Nanobody substitutions against a nucleotidyl transferase domain

The target is a polymerase nucleotidyl transferase domain-containing protein from the Patescibacteria group, and the sequence used may be just one domain of it. The site spans helices, strands and loops, mixing aromatic and aliphatic side chains with charges of both signs.

Target sequence: MGKIRTIKIIKKYAEKLKKEKFPFSSVYFFGSRVKGTNHKDSDIDVAVISSKFKNHFGKNSLKLWELRRDIDYRIEPHGFTEKDFANNADPFAYEIRKTGIKVA

Starting nanobody: QVQLQESGGGLVQAGGSLRLSCAASGSISSIRAAGWYRQAPGKQRELVAVIGRVFTDYADSVKGRFTISRDNAKNTVYLQMDSLRPEDTAVYYCNAELRGDPDKEYWGQGTQVTVSS

Co-folded model of the target and the binder:
């Protein structure tokens, strides 16, 4: 049950981002819930790839955090520019691209 | 019932430091995630720092000067504020979400921070 329900939650979050005029090129689901090592209270790890993170990273990262609250409190969002997400020297971005699921 | 108690506010000269604490009581549940907000007179409340399980983030205006941290054994969240500026003058509020209570966020009553030039 975990992956399908989790993907639905993340799709709702992506729609919330659109409604709030927070542009993104992609949204990825990653972490323990993708790997099947999660429990009920595990975070829902989400990567949001957006040009908004080129400037004012802190402001935009905190906005992602605030926008999760009326969707699911377990969402833990991580912001990336497209350049930073594509960077093969970043092991975090590399892991997300290799093991994550693109949901938007 | 759950209560958040802030402490550590006060008056400090510009360039000085303060450490705010936010302790959760009245529940056996641990803090899942927390944040510090601030509100200066005549301004909207703004989120300045957040801490989750593996991740912290800061408003651009405080990044490099403020550090959020937590002590899970004490169910307490801290905000270390260094290199304080008069613009940091505000009431600071702690906000937290607890494990096992997914639909509730809790707020403290606020603690005043005043930075004199």
């Amino acid at each position: 049950m975990g992956k399908i329900r989790t993907i639905k939650i993340i799709k709702k979050y992506a729609e919330k981002l659109k409604k709030e005029k927070f542009p993104f090129s992609s949204v990825y689901f990653f972490g323990s819930r993708v790997k099947g090592t999660n429990h009920k209270d595990s975070d829902i790890d989400v990567a949001v790839i957006s040009s908004k993170f080129k400037n004012h990273f802190g402001k935009n990262s905190l906005k992602l955090w605030e926008l999760r609250r009326d969707i699911d409190y377990r969402i833990e969002p991580h912001g990336f520019t497209e350049k930073d997400f594509a960077n093969n020297a970043d092991p975090f971005a590399y892991e997300i691209r290799k093991t994550g699921i693109k949901v938007a | 019932q759950v209560q958040l108690q802030e402490s550590g506010g006060g008056l400090v000269q510009a360039g000085g430091s303060l450490r705010l604490s936010c302790a959760a009581s009245g529940s056996i549940s641990s803090i899942r995630a927390a944040g510090w907000y601030r509100q200066a007179p005549g301004k909207q409340r703004e989120l300045v720092a957040v801490i989750g399980r593996v991740f912290t983030d800061y408003a651009d205006s405080v990044k490099g000067r403020f550090t959020i941290s937590r002590d899970n054994a004490k169910n307490t969240v801290y905000l270390q504020m260094d290199s304080l500026r008069p613009e940091d003058t505000a009431v600071y509020y702690c906000n937290a979400e607890l494990r096992g209570d997914p639909d509730k966020e809790y707020w403290g009553q606020g603690t005043q921070v005043t930075v004199s030039s």

Residues are numbered sequentially along each chain, not by an antibody scheme. All structures and changes in binding described here come from computer prediction, not measurement.

At the start, the binder's CDR1 and CDR2 reach the target's Asp43, while CDR2 and the framework cover a helix bearing the target's Leu62 and Trp65. CDR3 meets the target's Arg68, Arg69 and Tyr73. Each design is made from, and compared with, the best so far, called the working design.

1. What does D103P do in CDR3? Predicted affinity is higher. The binder's Asp103 has no consistent partner, whereas proline rests against the target's Tyr73. Proline's ring suits an aromatic face and also restrains the backbone, and either property could help. This becomes the working design.

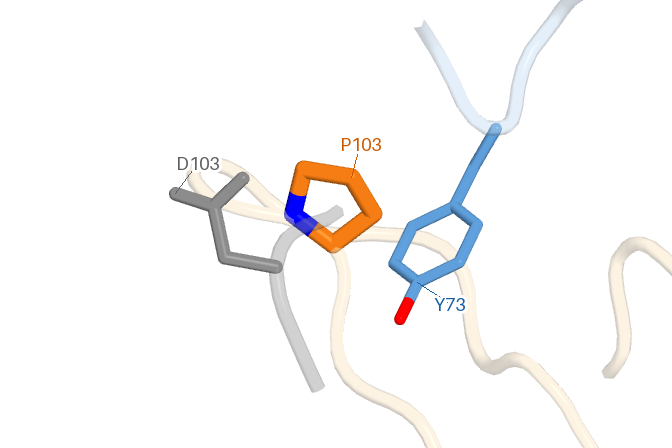
D103P beside the target's Tyr73, with the old side chain gray, the new one orange and target residues blue. In every panel, a dashed line is a polar contact in that particular model; the text counts only contacts that most of the models share.

2. How does A33T + V54R fare? Predicted affinity is much higher. In CDR1, alanine only grazes the target's Trp65 and Arg68, while the larger threonine sits against Trp65. In CDR2, Val54 hardly reaches the target's strand residue Glu76, but Arg54 makes a backbone hydrogen bond to it. These gains seem to outweigh lost hydrogen bonds from the binder's Tyr37 and Asp57. Neither substitution can be credited alone, and both are carried forward.

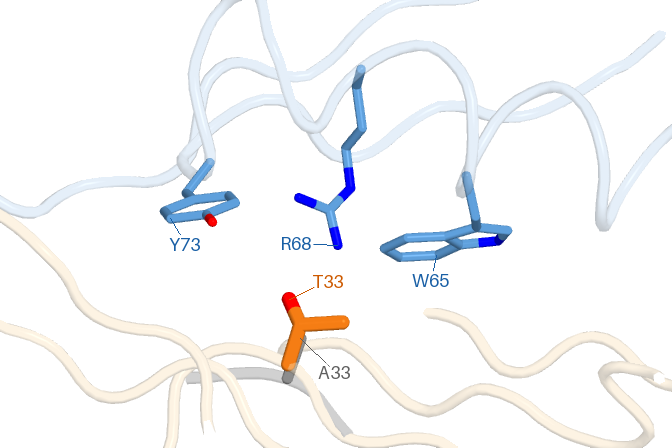
A33T with the target's Trp65, Arg68 and Tyr73.

3. What comes of G52R + D57E + R99S? Predicted affinity is about the same. In CDR2, Arg52 reaches much farther than glycine, forming salt bridges with the target's Asp43 and Glu76 and hydrogen bonds to its backbone from Tyr73 to Ile75, though it also nears the like-charged Arg68. Binder residues 53 to 55 all lose their backbone bonds to Glu76. Glu57 trades the target's Trp65 for its Phe57 and Leu62, and Ser99 in CDR3 gives up a bond to the target's Asp41. Gains and losses may cancel, and the working design stands.

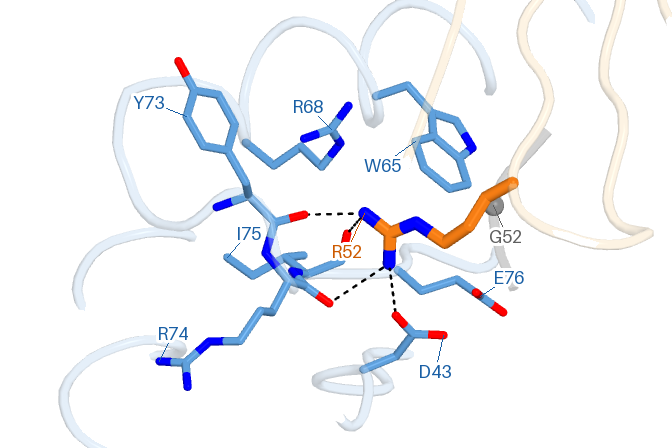
G52R with the target's Asp43, Trp65, Arg68, Tyr73 to Ile75, and Glu76.

4. Where does F55A + D57V + E97V lead? To higher predicted affinity. In CDR2, Ala55 keeps the backbone bond to the target's Glu76 but loses the ring's contacts with His78 and Phe92, and the binder's Arg54 now lies against that Phe92. Val57 gives up a hydrogen bond to the target's Trp65 and settles against Ser61 and Leu62. In CDR3, Val97 exchanges a salt bridge with the target's Arg68 for contact with Tyr73, which the binder's Glu105 also now engages. The binder's Tyr37 and Asn95 lose hydrogen bonds to the target's Arg69. Nonpolar side chains may suit these surfaces better than acids do, but the effects cannot be separated. All three join the working design.

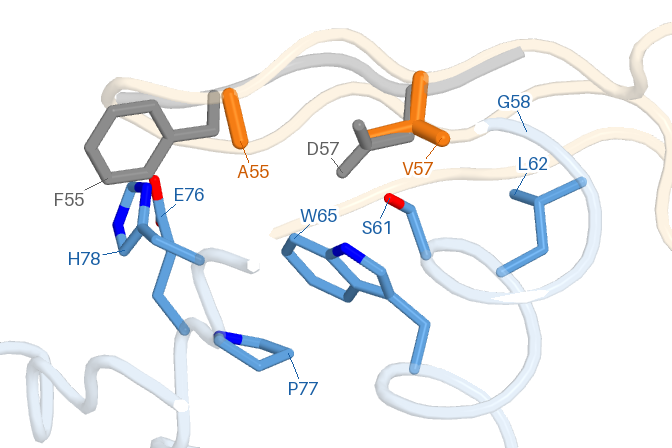
F55A + D57V with the target's Ser61, Leu62, Trp65, Glu76 and His78.

5. What about E105I in CDR3? Predicted affinity is lower. Glutamate forms a salt bridge with the target's Arg69 and both touches and hydrogen-bonds to Tyr73. Isoleucine retains only the nonpolar contact with the tyrosine, so the lost polar interactions are the likely cause. Glu105 stays.

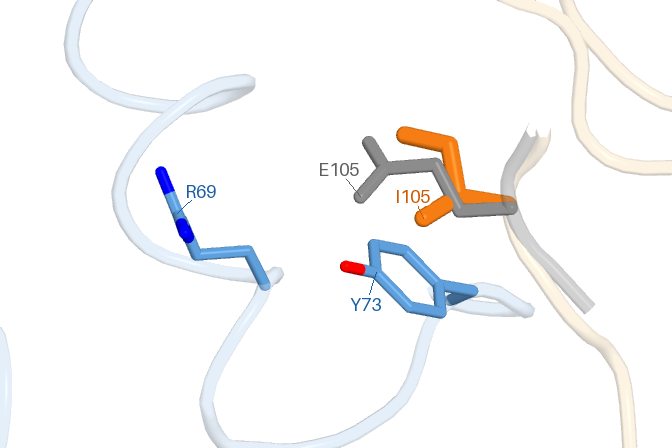
E105I with the target's Arg69 and Tyr73.

6. How does the design respond to G100L? Predicted affinity hardly moves. Glycine and leucine at this CDR3 position both just brush the target's Asp41, so the added bulk finds no new partner. The substitution is not kept.

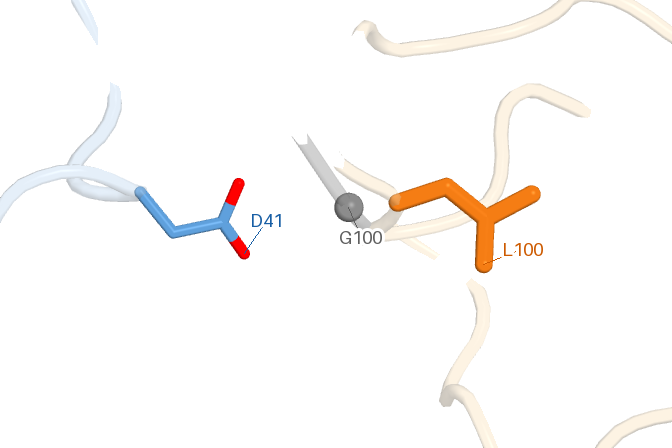
G100L near the target's Asp41.

7. What follows from G52A? Predicted affinity is essentially unchanged. The added methyl group meets the target's Trp65, which glycine scarcely reaches, but the binder's Ala55 loses its backbone bond to the target's Glu76. This looks like an even trade, and Gly52 remains.

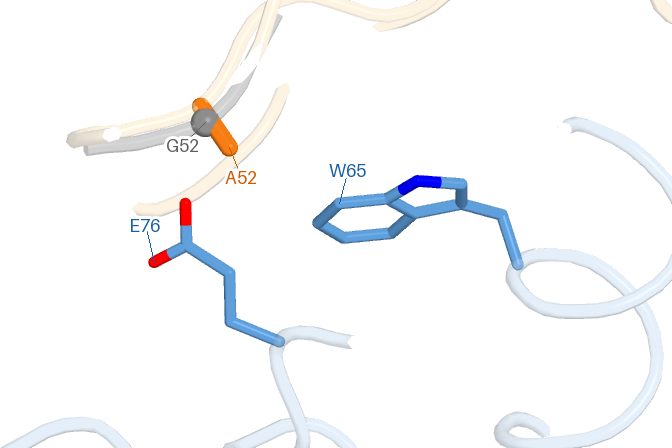
G52A with the target's Trp65 and Glu76.

8. And T33M + G52K? Predicted affinity is much lower. Methionine still lies against the target's Trp65 and Arg68 but lacks threonine's hydrogen bond to Arg68. Lys52 pairs with the target's Asp43 and bonds to its backbone from Tyr73 to Ile75. Meanwhile, the binder's Arg53 and Arg54 lose their backbone bonds to the target's Glu76, and Arg54 leaves Phe92. A shift of CDR2 away from the strand could explain the drop, though Met33 may share in it. Neither is adopted.

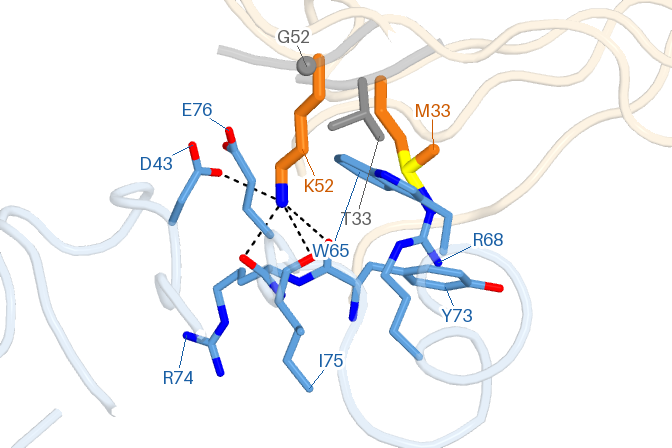
T33M + G52K with the target's Asp43, Trp65, Arg68, Tyr73 to Ile75, and Glu76.

9. What is the effect of R53T in CDR2? Predicted affinity stays about level. Threonine preserves the backbone bond to the target's Glu76 and adds a hydrogen bond to Asp43. The backbone probably matters more than the side chain here, and the working design keeps Arg53.

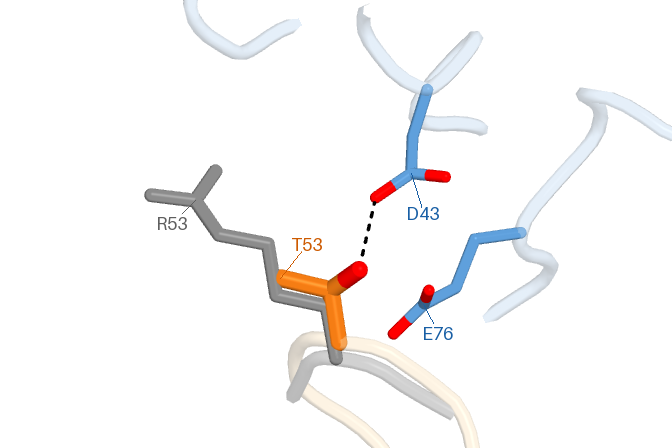
R53T with the target's Asp43 and Glu76.

10. How does G52K + V57F + R99L compare? It comes out far lower in predicted affinity. Lys52 makes salt bridges with the target's Asp43 and Glu76, yet the binder's Arg53 and Arg54 again lose their backbone bonds to Glu76. The phenylalanine at binder position 57 leaves the target's Ser61 and Leu62 for its Phe57 and Trp65, and Leu99 cannot keep arginine's salt bridge with the target's Asp41. Lys52 is shared with design 8 and is therefore a suspect, though neither design isolates it. All three are set aside.

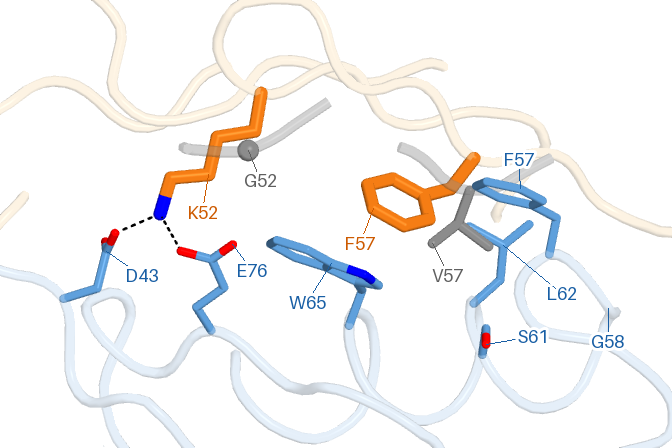
G52K + V57F with the target's Asp43, Phe57, Ser61, Leu62, Trp65 and Glu76.

11. What does G100Y bring? Predicted affinity shows no real change. Tyr100 touches the target's Asp41 and makes a backbone hydrogen bond with it. The binder's Arg99 gains a salt bridge to the target's Asp43, while its Leu47 loses contact with the target's Glu66. The contacts do not make clear why these additions yield nothing, and Gly100 is retained.

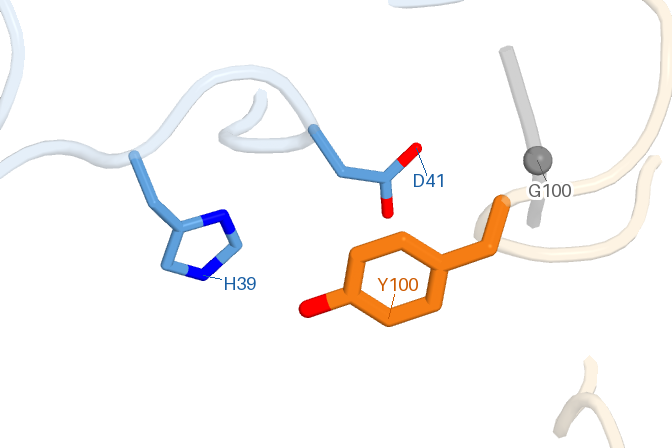
G100Y with the target's His39 and Asp41.

12. What happens with R99K + P103F? Predicted affinity is much as before. Lysine keeps the charge but loses the salt bridge with the target's Asp41, and phenylalanine only skims Tyr73, where proline fits closely. The binder's Pro102 gains contact with the target's Arg74, which may compensate. The working design is unchanged.

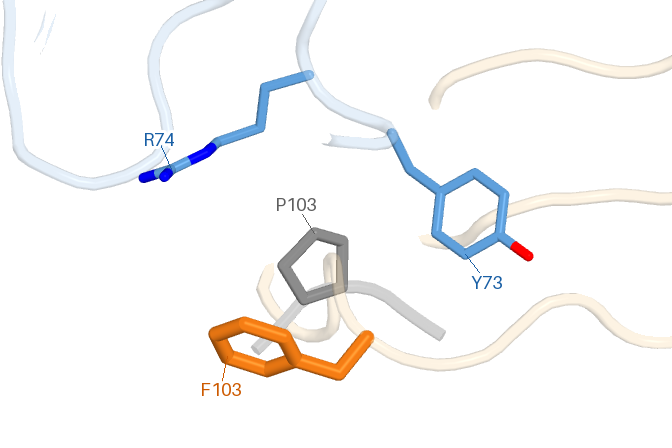
P103F with the target's Tyr73 and Arg74.

13. How does R32W + R54Q turn out? Predicted affinity falls. In CDR1, Arg32 forms salt bridges with the target's Asp41 and Asp43. Tryptophan stays against that loop and hydrogen-bonds to Asp43, but has no charge to offer. Gln54 keeps the backbone bond to the target's Glu76 while losing arginine's contact with Phe92 and salt bridge with Glu95. Either lost charge could be responsible, and both arginines stay.

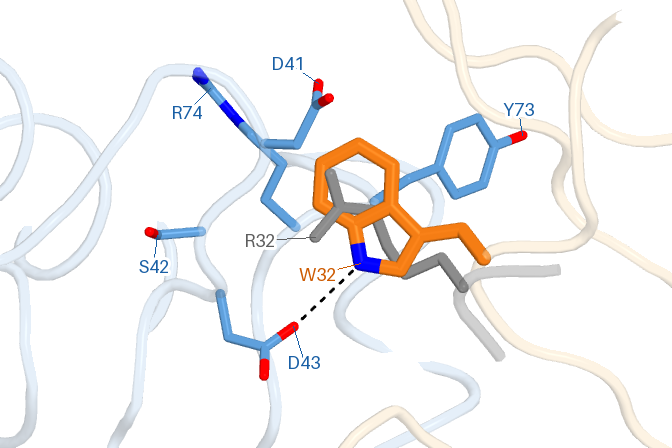
R32W with the target's Asp41, Ser42, Asp43, Tyr73 and Arg74.

14. What do we get from R54N + V57L + E105D? Lower predicted affinity. The short, neutral Asn54 holds the backbone bond to the target's Glu76 but reaches neither Phe92 nor Glu95. Leu57 shifts from the target's Leu62 to Trp65, and the binder's Asp60 loses some contact with the target's Gly58. Asp105 reproduces glutamate's interactions with the target's Arg69 and Tyr73, so the other two substitutions seem likelier causes. None is carried forward.

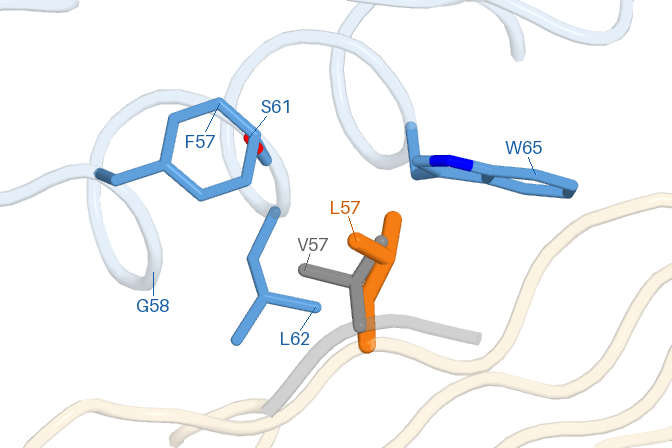
V57L with the target's Phe57, Gly58, Ser61, Leu62 and Trp65.

15. What does G52D + R54H do? The predicted affinity is lower. Asp52 finds a salt bridge with the target's Arg68 but sits near the like-charged Asp43 and Glu76. His54 hydrogen-bonds to the target's Asp43 and leaves Phe92 and Glu95, while binder residues 53 to 55 all lose their backbone bonds to Glu76. Charge repulsion and the lost contacts may both contribute, and the working design stands.

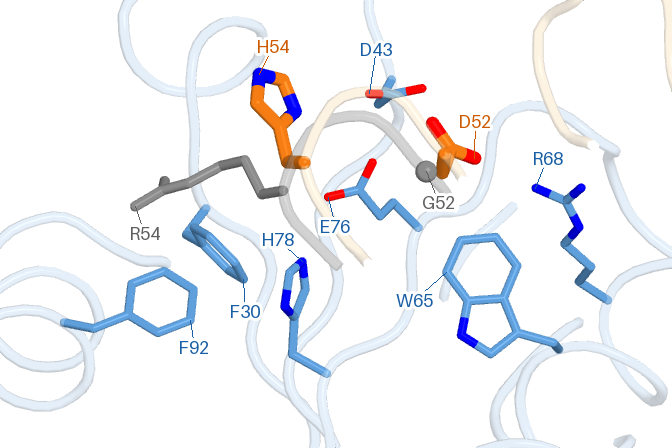
G52D + R54H with the target's Asp43, Trp65, Arg68, Glu76 and Phe92.

16. How does G52T fare? Predicted affinity is far lower. Threonine meets the target's Trp65, as alanine does, but the binder's Arg53 and Arg54 lose their backbone bonds to the target's Glu76, and its Thr33 loses contact with the target's Arg68. A new salt bridge from Arg54 to the target's Asp45 does not make up for this. The branched side chain probably disturbs how CDR2 lies along the strand. Gly52 stays.

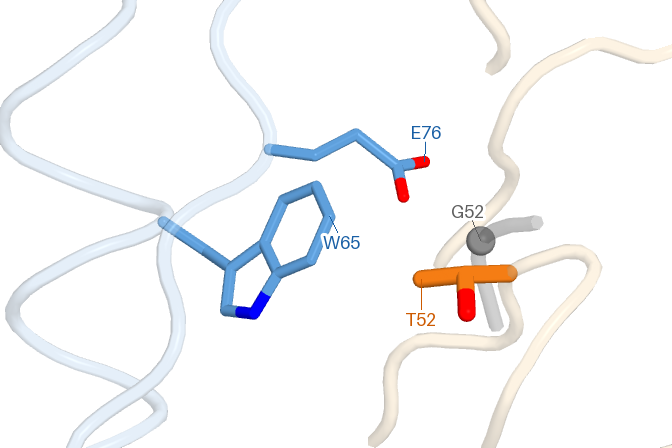
G52T with the target's Trp65 and Glu76.

The best design overall is design 4, which carries A33T + V54R + F55A + D57V + E97V + D103P. Its predicted affinity is much higher than that of the starting nanobody, and its interface is modelled with confidence.

Final nanobody: QVQLQESGGGLVQAGGSLRLSCAASGSISSIRTAGWYRQAPGKQRELVAVIGRRATVYADSVKGRFTISRDNAKNTVYLQMDSLRPEDTAVYYCNAVLRGDPPKEYWGQGTQVTVSS

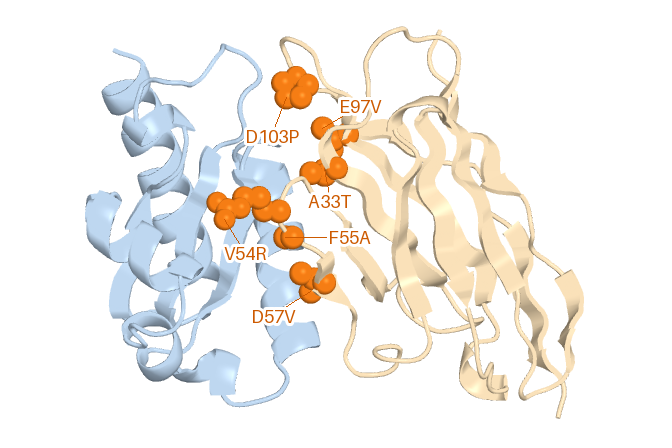
The whole final complex, with the target pale blue, the binder pale orange and side chains that differ from the start as orange spheres.

So what does this target want? The predictions favor a CDR2 whose residues 53 to 55 form backbone hydrogen bonds with the target's Glu76, with glycine or alanine just before them at 52. They also favor arginine at 54, long enough to reach the target's Phe92 and Glu95. Every design replacing it has lower predicted affinity, although always with other substitutions present.

Against the target's Leu62, Trp65 and Tyr73, the favored side chains are compact and mostly nonpolar: threonine at binder position 33, valine at 57 and 97, and proline at 103. Of these, only the proline's benefit is shown alone. The binder's Leu47, Val50 and Asp60 also hold the helical region but are never varied. Complementary charges complete the interface, with the binder's Arg32 facing the target's Asp41 and Asp43, and an acid at 105 facing the target's Arg69 and Tyr73. Position 100 tolerates bulk without benefit, and 53 accepts threonine.

The predictions argue against a hydrophobic replacement at 105, against giving up the arginines at 32 and 54, and above all against threonine at 52. Lysine and aspartate at 52 are suspect too, and arginine there only breaks even in one combination. New side-chain contacts at that position bring no predicted gain when they cost the backbone bonds to the target's Glu76.